An antibody Fv against the L11 methyltransferase

The binder covers a mostly helical surface on the 50S ribosomal protein L11 methyltransferase of a Dehalococcoidia bacterium, where arginines and tyrosines lie among aliphatic side chains. The sequence used may be just one domain of the protein. All structures here are models, and the effects on binding are estimates that no experiment has tested.

Target: MAWQELSITVPHEYVEPVSYLFSRYGKGLSTELAARGQVLLRTYVTTGSRQRMARIDVGIRLIASIEPIGELQIHELPEDEDWQNAWKSHFRILRIGKNLVIKPPGWN

Starting Fv: VH: EVQLVESGGGLVQPGGSLRLSCAASGFTLSNYLMHWVRQAPGKGLEWVASISSGSGITSYADSVKGRFTISADTSKNTAYLQMNSLRAEDTAVYYCAREPPFDFFGLLSPDQIIDYWGQGTLVTVSS VL: DIQMTQSPSSLSASVGDRVTITCRASQSIKSDLAWYQQKPGKAPKLLIYSASYLQSGVPSRFSGSRSGTDFTLTISSLQPEDFATYYCQQYESLPWTFGQGTKVEIK

Backbone model:
């Protein structure tokens, strides 16, 4: 089963809307500080979950219509058990403001 | 005022091709998921295809995969359905349909439903 | 694919009657069900989403409910403008699938 990583970097004030969008359609959520005032968010979908990806895409575009944000990036992940085990081991739960977020171990 | 206007339907022979257009007004196409849904004469509704026009992410019903292509031109605010290798069972009224995005602030209609339909365009596949 | 079985296929009723239409999903769809009204020669119009929530502008005589995989559309007092065909649609997963429709006719 192949997975795809969907990611976007947004200003801090848009972390909450994007987090809810990713949680509604995607599997998992991680955040990482990027540039000053910017946060990188990630979620995951299987390759066959095209409707989830499409709905995430239009949700991002709605947010972007208010204020410019980063572009949604889509990366296909390797299909082996080592990736799936690494994926499970890389997530931590972390709170930013009132939002619950997941950060991979070793990412700062 | 939100409007969806389909065009391009007509009579075509089996094996032929046809391109449907859905001109949108009153909203920006790339902010919504767009669908085609068809209704054979005297029958129920069948979902056909969907697109998010920004990233070009598409989905198709099994009955049309490999024969139909959904696309969009955001500069014209128009979605398209290219139909190739048409069969008699493709005879239907084809509706363009709009699905709202998820709206964190709750200002739009709910996501994952169709909030506006076009008037439909008839495609007849017959010898 | 998730199959939606709608009943009855047609019914005749008088103005003022209470009308009930049912729709059954072949597997769990949670509450991800919509009801549409379609008049002859017109596109469908959304009535209810999430099984029980009225779309804006829809009269309060329309209501929806869920019990497991069984869903019900109720018109509490049928009006002349309610003569139409009604469709349920699941949106839990693609492909979206619709019930075969229920035609409501005036007696």
């Amino acid at each position: 089963m192949a997975w795809q990583e969907l990611s976007i970097t947004v200003p801090h004030e848009y972390v909450e809307p994007v987090s809810y969008l990713f949680s509604r359609y995607g599997k998992g959520l991680s955040t990482e500080l990027a540039a000053r005032g910017q946060v990188l968010l990630r979620t995951y979908v299987t390759t066959g979950s095209r409707q989830r990806m499409a709905r995430i895409d239009v949700g991002i575009r709605l947010i972007a219509s208010i204020e410019p944000i980063g572009e949604l990036q889509i990366h296909e992940l390797p299909e082996d058990e080592d990736w799936q085990n690494a994926w499970k081991s890389h997530f931590r739960i972390l709170r930013i403001g009132k939002n619950l977020v997941i950060k991979p171990p070793g990412w700062n | 005022e939100v409007q969806l206007v389909e065009s391009g339907g007509g009579l075509v022979q089996p094996g032929g091709s046809l391109r449907l257009s859905c001109a949108a007004s009153g909203f920006t196409l790339s902010n919504y998921l767009m669908h085609w849904v068809r209704q054979a004469p005297g029958k129920g509704l069948e979902w056909v295809a969907s697109i998010s026009s920004g990233s070009g992410i598409t989905s198709y019903a099994d009955s049309v995969k490999g024969r139909f292509t959904i696309s969009a031109d955001t500069s014209k605010n128009t979605a398209y359905l290219q139909m190739n290798s048409l069969r008699a069972e493709d005879t239907a009224v084809y509706y363009c349909a709009r699905e709202p995005p998820f709206d964190f602030f709750g200002l739009l209609s709910p996501d994952q439903i169709i909030d506006y339909w076009g008037q439909g365009t008839l495609v007849t596949v017959s010898s | 694919d998730i199959q939606m079985t709608q009943s009855p296929s047609s019914l005749s009723a008088s103005v003022g009657d209470r009308v009930t239409i049912t729709c059954r999903a072949s597997q769990s769809i949670k509450s991800d069900l919509a009801w549409y009204q379609q008049k002859p020669g017109k596109a469908p119009k959304l009535l209810i989403y999430s099984a029980s929530y009225l779309q804006s502008g829809v009269p309060s005589r329309f209501s929806g409910s869920r019990s497991g995989t069984d869903f019900t559309l109720t018109i509490s007092s049928l009006q002349p403008e309610d003569f139409a065909t009604y469709y349920c649609q699941q949106y839990e997963s693609l492909p979206w699938t619709f019930g075969q429709g229920t035609k409501v006719e005036i007696k």

Numbering is sequential along each chain rather than by an antibody scheme. Binder residues carry VH or VL, and the others belong to the target. At the outset, CDR-H2 lies along the helix running from Arg50 through Leu62, while CDR-H3 spans from that helix to the one bearing Tyr20, Arg24 and Tyr25. Each design is compared with the best so far, the reference, which is initially the starting Fv.

After VH S52V + VH S55G, the binder is predicted to lose affinity relative to the reference. Both CDR-H2 serines hydrogen-bond to Asp57, and VH Ser52 also rests against Ala54. Neither valine nor glycine has a hydroxyl to offer the carboxylate, which may explain the loss, but the variant's pose is too uncertain to show it.

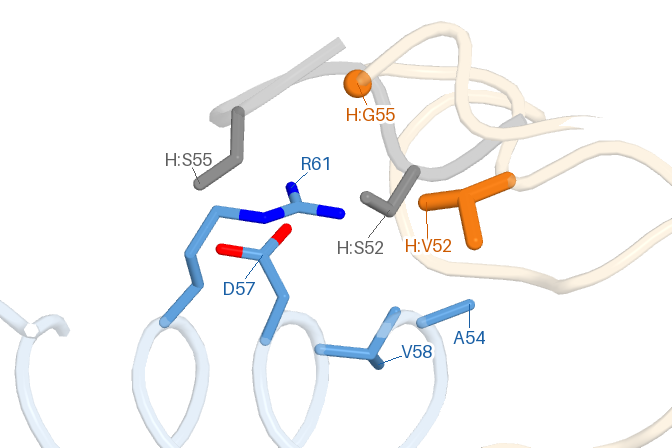
VH S52V + VH S55G near Ala54, Asp57, Val58 and Arg61, with old side chains gray, new ones orange and target residues blue. Throughout, dashed lines are the polar contacts of just the one model drawn; the text goes by what most predictions agree on, which may be fewer bonds.

When VH Y32V + VH T58V is introduced, modeled binding weakens. VH Tyr32 only grazes Val58, and VH Thr58 bonds to Arg50 through a backbone interaction that valine could in principle keep. The old contacts give no clear explanation, and the new ones cannot be placed reliably.

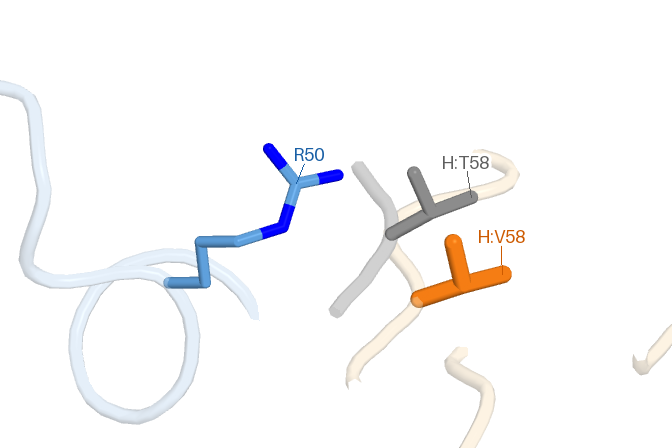
VH T58V beside Arg50.

The predicted consequence of VH S55G + VH I57T is a loss in binding. Glycine removes a hydrogen-bond partner for Asp57, while threonine is smaller and more polar than the isoleucine that lies across Arg50, Met53 and Ala54. Either could cost affinity, and no dependable pose emerges to help separate them.

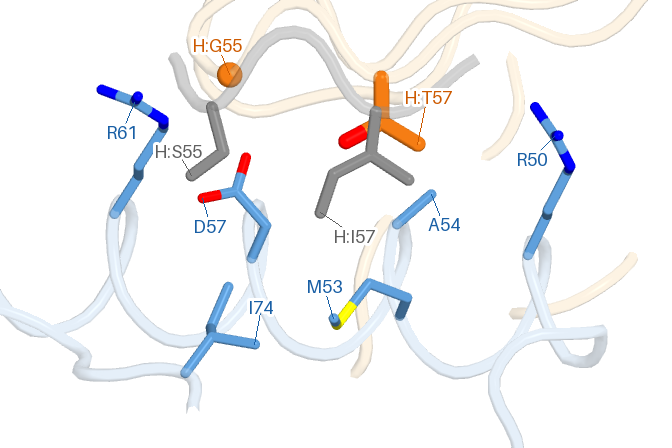
VH S55G + VH I57T with Arg50, Met53, Ala54, Asp57, Arg61 and Ile74.

VH F105D is worth a look, because it impairs computed binding. VH Phe105, in CDR-H3, has no persistent contact with the target, and the aspartate variant does not dock convincingly. An effect on the loop's shape is possible, but the contacts do not account for the result.

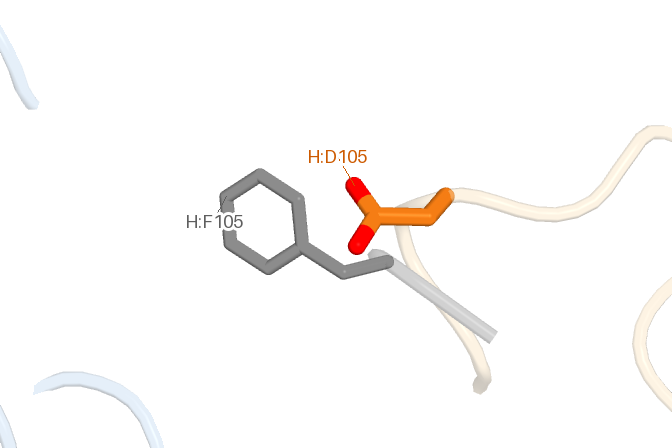
VH F105D, with no target residue near enough to draw.

Once VL K30Y is made, the predicted interaction is undermined. This trades a charge for an aromatic ring in CDR-L1, where the lysine has no stable partner on the target. The variant's placement is uncertain, so the cause stays open.

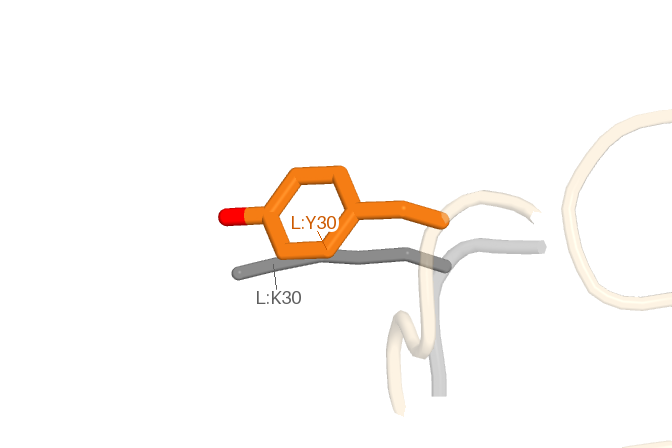
VL K30Y, with no target residue close enough to show.

After VH L33E + VH P101S, the binder is expected to show a large loss in affinity. VH Leu33 lies against Ala54 and Arg55, and VH Pro101 covers Val58 and Leu62. No trustworthy pose results, but putting polar groups on this largely nonpolar stretch of helix is plausibly costly, even with Arg55 near the glutamate. Losing the proline may also loosen CDR-H3.

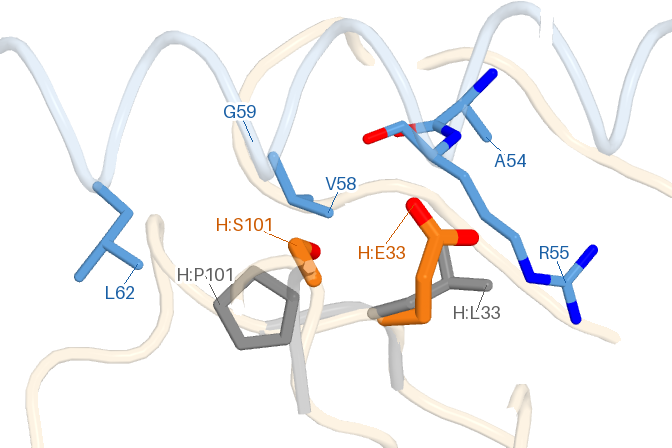
VH L33E + VH P101S laid onto the reference pose, with Ala54, Arg55, Val58, Gly59 and Leu62.

When VH H35L + VH D111N is introduced, predicted binding is greatly weakened. VH His35 only brushes Arg55, whereas VH Asp111 forms a salt bridge with Arg24 and a hydrogen bond with Tyr25. Neutral asparagine cannot make that salt bridge. However, the variant has no well-defined binding mode, and the histidine, at a position that usually faces VL, could matter structurally.

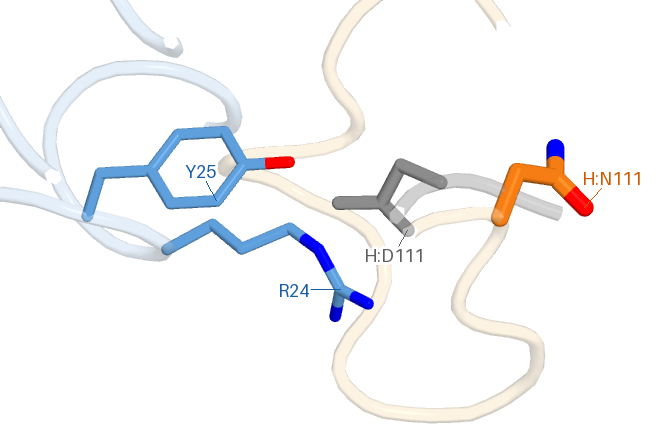
VH D111N laid onto the reference pose, beside Arg24 and Tyr25.

The computed consequence of VH S55W is a gain in binding. The serine only hydrogen-bonds to Asp57, whereas tryptophan packs against Met53, Asp57, Leu72 and Ile74 and keeps a backbone hydrogen bond to Asp57. The indole probably pays off by covering a hydrophobic patch that serine cannot reach. Nearby, the VH Gly54 backbone bond moves from Arg61 to Asp57, and VH Thr58 and VH Ser59 gain hydrogen bonds to Arg50 and Gln51, respectively. This design becomes the reference.

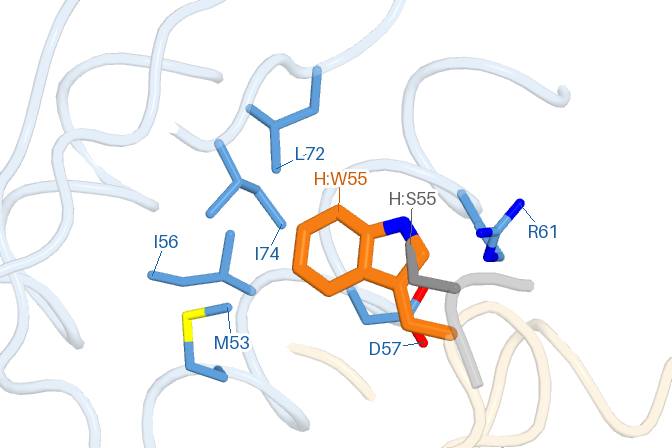
VH S55W with Met53, Ile56, Asp57, Arg61, Leu72 and Ile74.

VH D111E + VL P95R deserves a look, because it improves predicted binding. Glutamate keeps the aspartate's salt bridge to Arg24 and hydrogen bond to Tyr25, and its longer side chain also packs against that tyrosine. Neither proline nor arginine at VL 95 makes steady target contact, though neighboring VL Leu94 now reaches Arg55. Meanwhile, VH Ser50 and VH Ser59 lose hydrogen bonds to Gln51, and VH Phe102 leaves Tyr25. The gain could reflect the longer acid, an adjustment of CDR-L3, or both. The pair is carried into the new reference.

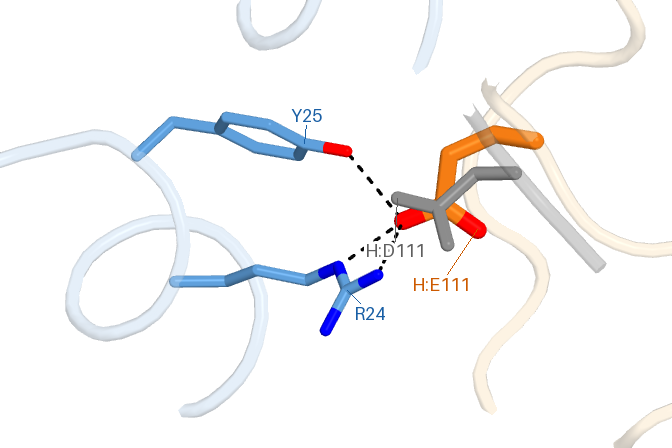
VH D111E beside Arg24 and Tyr25.

Once VH Y32R + VH S59G is made, the modeled interaction is badly undermined. VH Tyr32 touches Val58 only lightly, and VH Ser59 rests against Gln51. Arginine brings positive charge toward an arginine-rich helix, and glycine removes a contacting side chain while adding flexibility. Both explanations are conjecture, since the complex cannot be modeled with confidence.

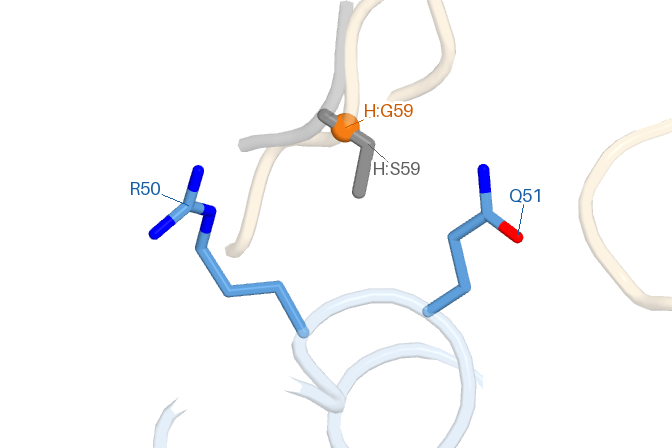
VH S59G with Arg50 and Gln51.

After VH S30T + VH F105D, the binder is predicted to gain affinity over the reference. The backbone hydrogen bond from VH Ser30 to Arg61 gives way to glancing threonine contacts with Val58 and Arg61. VH Phe105 by now packs on Pro17, while the aspartate finds no lasting partner. The gain seems to lie in repacking around them: VH Asn31 meets Leu62, VH Pro101 reaches Gly59, and VH Phe102 leaves Tyr20 and takes up Pro17. VH Asp103 also releases Leu62, and VH Phe104 releases Glu16. VH F105D alone was unfavorable in the starting Fv, so its effect may depend on context, or VH S30T may outweigh it. Both mutations pass into the new reference.

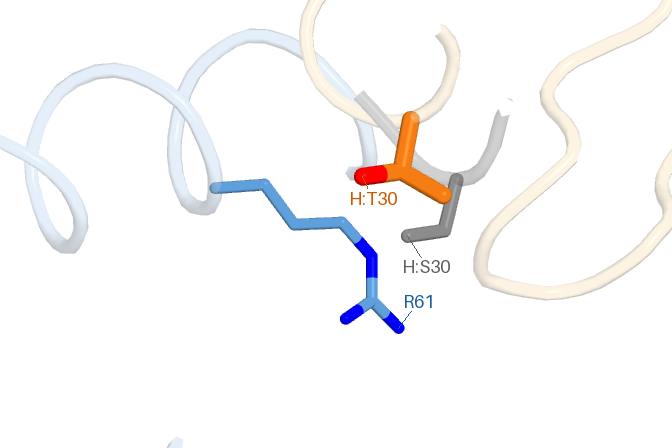
VH S30T beside Arg61.

When VL K30Y is introduced into this reference, predicted binding is much weakened. The lysine still has no regular target contact, and the tyrosine variant again lacks a reliable pose. The mutation is thus unfavorable in both backgrounds, for reasons the contacts do not reveal.

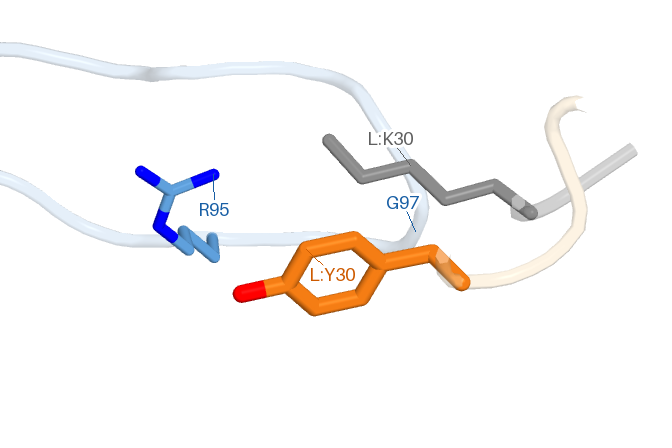
VL K30Y with target residues Arg95 and Gly97.

The expected consequence of VH L33F is a large loss in binding. VH Leu33 packs against Arg55, and phenylalanine, though also hydrophobic, yields no credible docking. Together with the earlier glutamate design, which carried a second mutation, this suggests a site suited to leucine's particular size and shape.

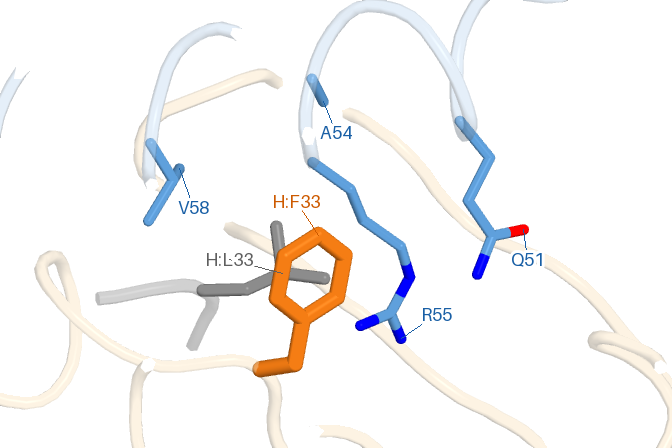
VH L33F with Gln51, Ala54, Arg55 and Val58.

VH W55S + VH E111D is worth examining, because it sharply impairs computed binding. Both mutations restore starting residues. Serine hydrogen-bonds to Asp57 and Arg61 but gives up the tryptophan's packing on Met53, Leu72 and Ile74. VH Glu111 has no steady target contact in the current reference, and aspartate recovers the bonds to Arg24 and Tyr25. Elsewhere, VH Gly54 bonds to Arg61, VH Ile57 meets Asp57 and VH Phe102 returns to Tyr20, while VH Asn31 loses Leu62 and VH Pro101 loses Val58 and Gly59. The added polar bonds apparently cannot make up for the lost packing. That fits the gain from VH S55W alone, although this pair does not isolate either reversion.

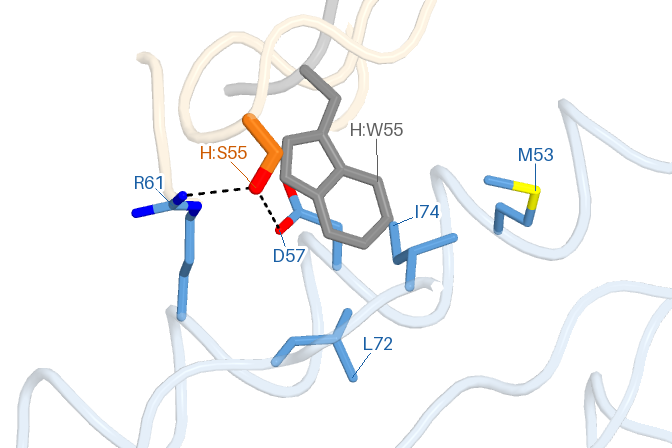
VH W55S with Met53, Asp57, Arg61, Leu72 and Ile74.

The best design overall carries VH S30T + VH S55W + VH F105D + VH D111E + VL P95R. It is predicted to bind far better than the starting Fv, and its interface is modeled with confidence.

Final Fv: VH: EVQLVESGGGLVQPGGSLRLSCAASGFTLTNYLMHWVRQAPGKGLEWVASISSGWGITSYADSVKGRFTISADTSKNTAYLQMNSLRAEDTAVYYCAREPPFDFDGLLSPEQIIDYWGQGTLVTVSS VL: DIQMTQSPSSLSASVGDRVTITCRASQSIKSDLAWYQQKPGKAPKLLIYSASYLQSGVPSRFSGSRSGTDFTLTISSLQPEDFATYYCQQYESLRWTFGQGTKVEIK

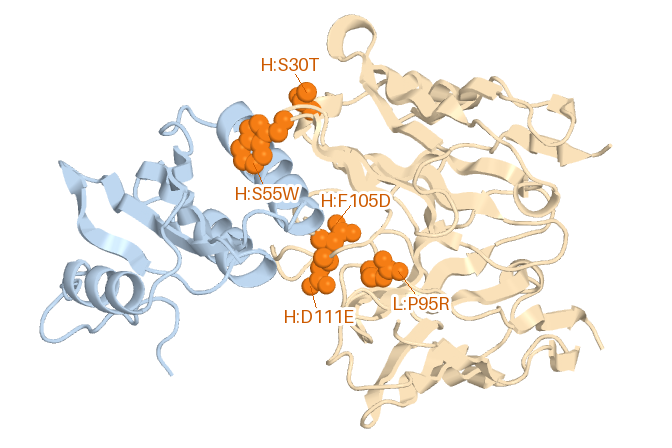
The whole final complex, with the target pale blue, the binder pale orange and side chains that differ from the start as orange spheres.

The predictions favor a binder that packs closely along the Arg50 to Leu62 helix and extends onto the patch of Met53, Leu72 and Ile74. A large aromatic residue at VH 55 is the best-supported choice, since tryptophan helps there on its own. Around it, the models retain a hydroxyl at VH 52 for Asp57, isoleucine at VH 57 over Met53 and Ala54, and leucine at VH 33 and an acid at VH 99 against Arg55. In CDR-H3, VH Pro101, VH Phe102 and VH Phe104 together cover Pro17, Leu21, Val58, Gly59, Leu62 and Ile63. VH Pro110, VH Gln112 and VL Leu94 gather around Tyr25, and VL Tyr91 makes a backbone bond to Arg24. An acid at VH 111 appears in every favored design, though the final one does without its salt bridge.

The predictions argue against phenylalanine at VH 33 and tyrosine at VL 30. From paired mutations, they also caution against making VH 33, 57 or 101 more polar, shrinking VH 55 or 59, replacing VH Tyr32, or removing the hydroxyl at VH 52 or the charge at VH 111. Overall, this surface appears to reward well-fitted hydrophobic coverage more than additional hydrogen bonds.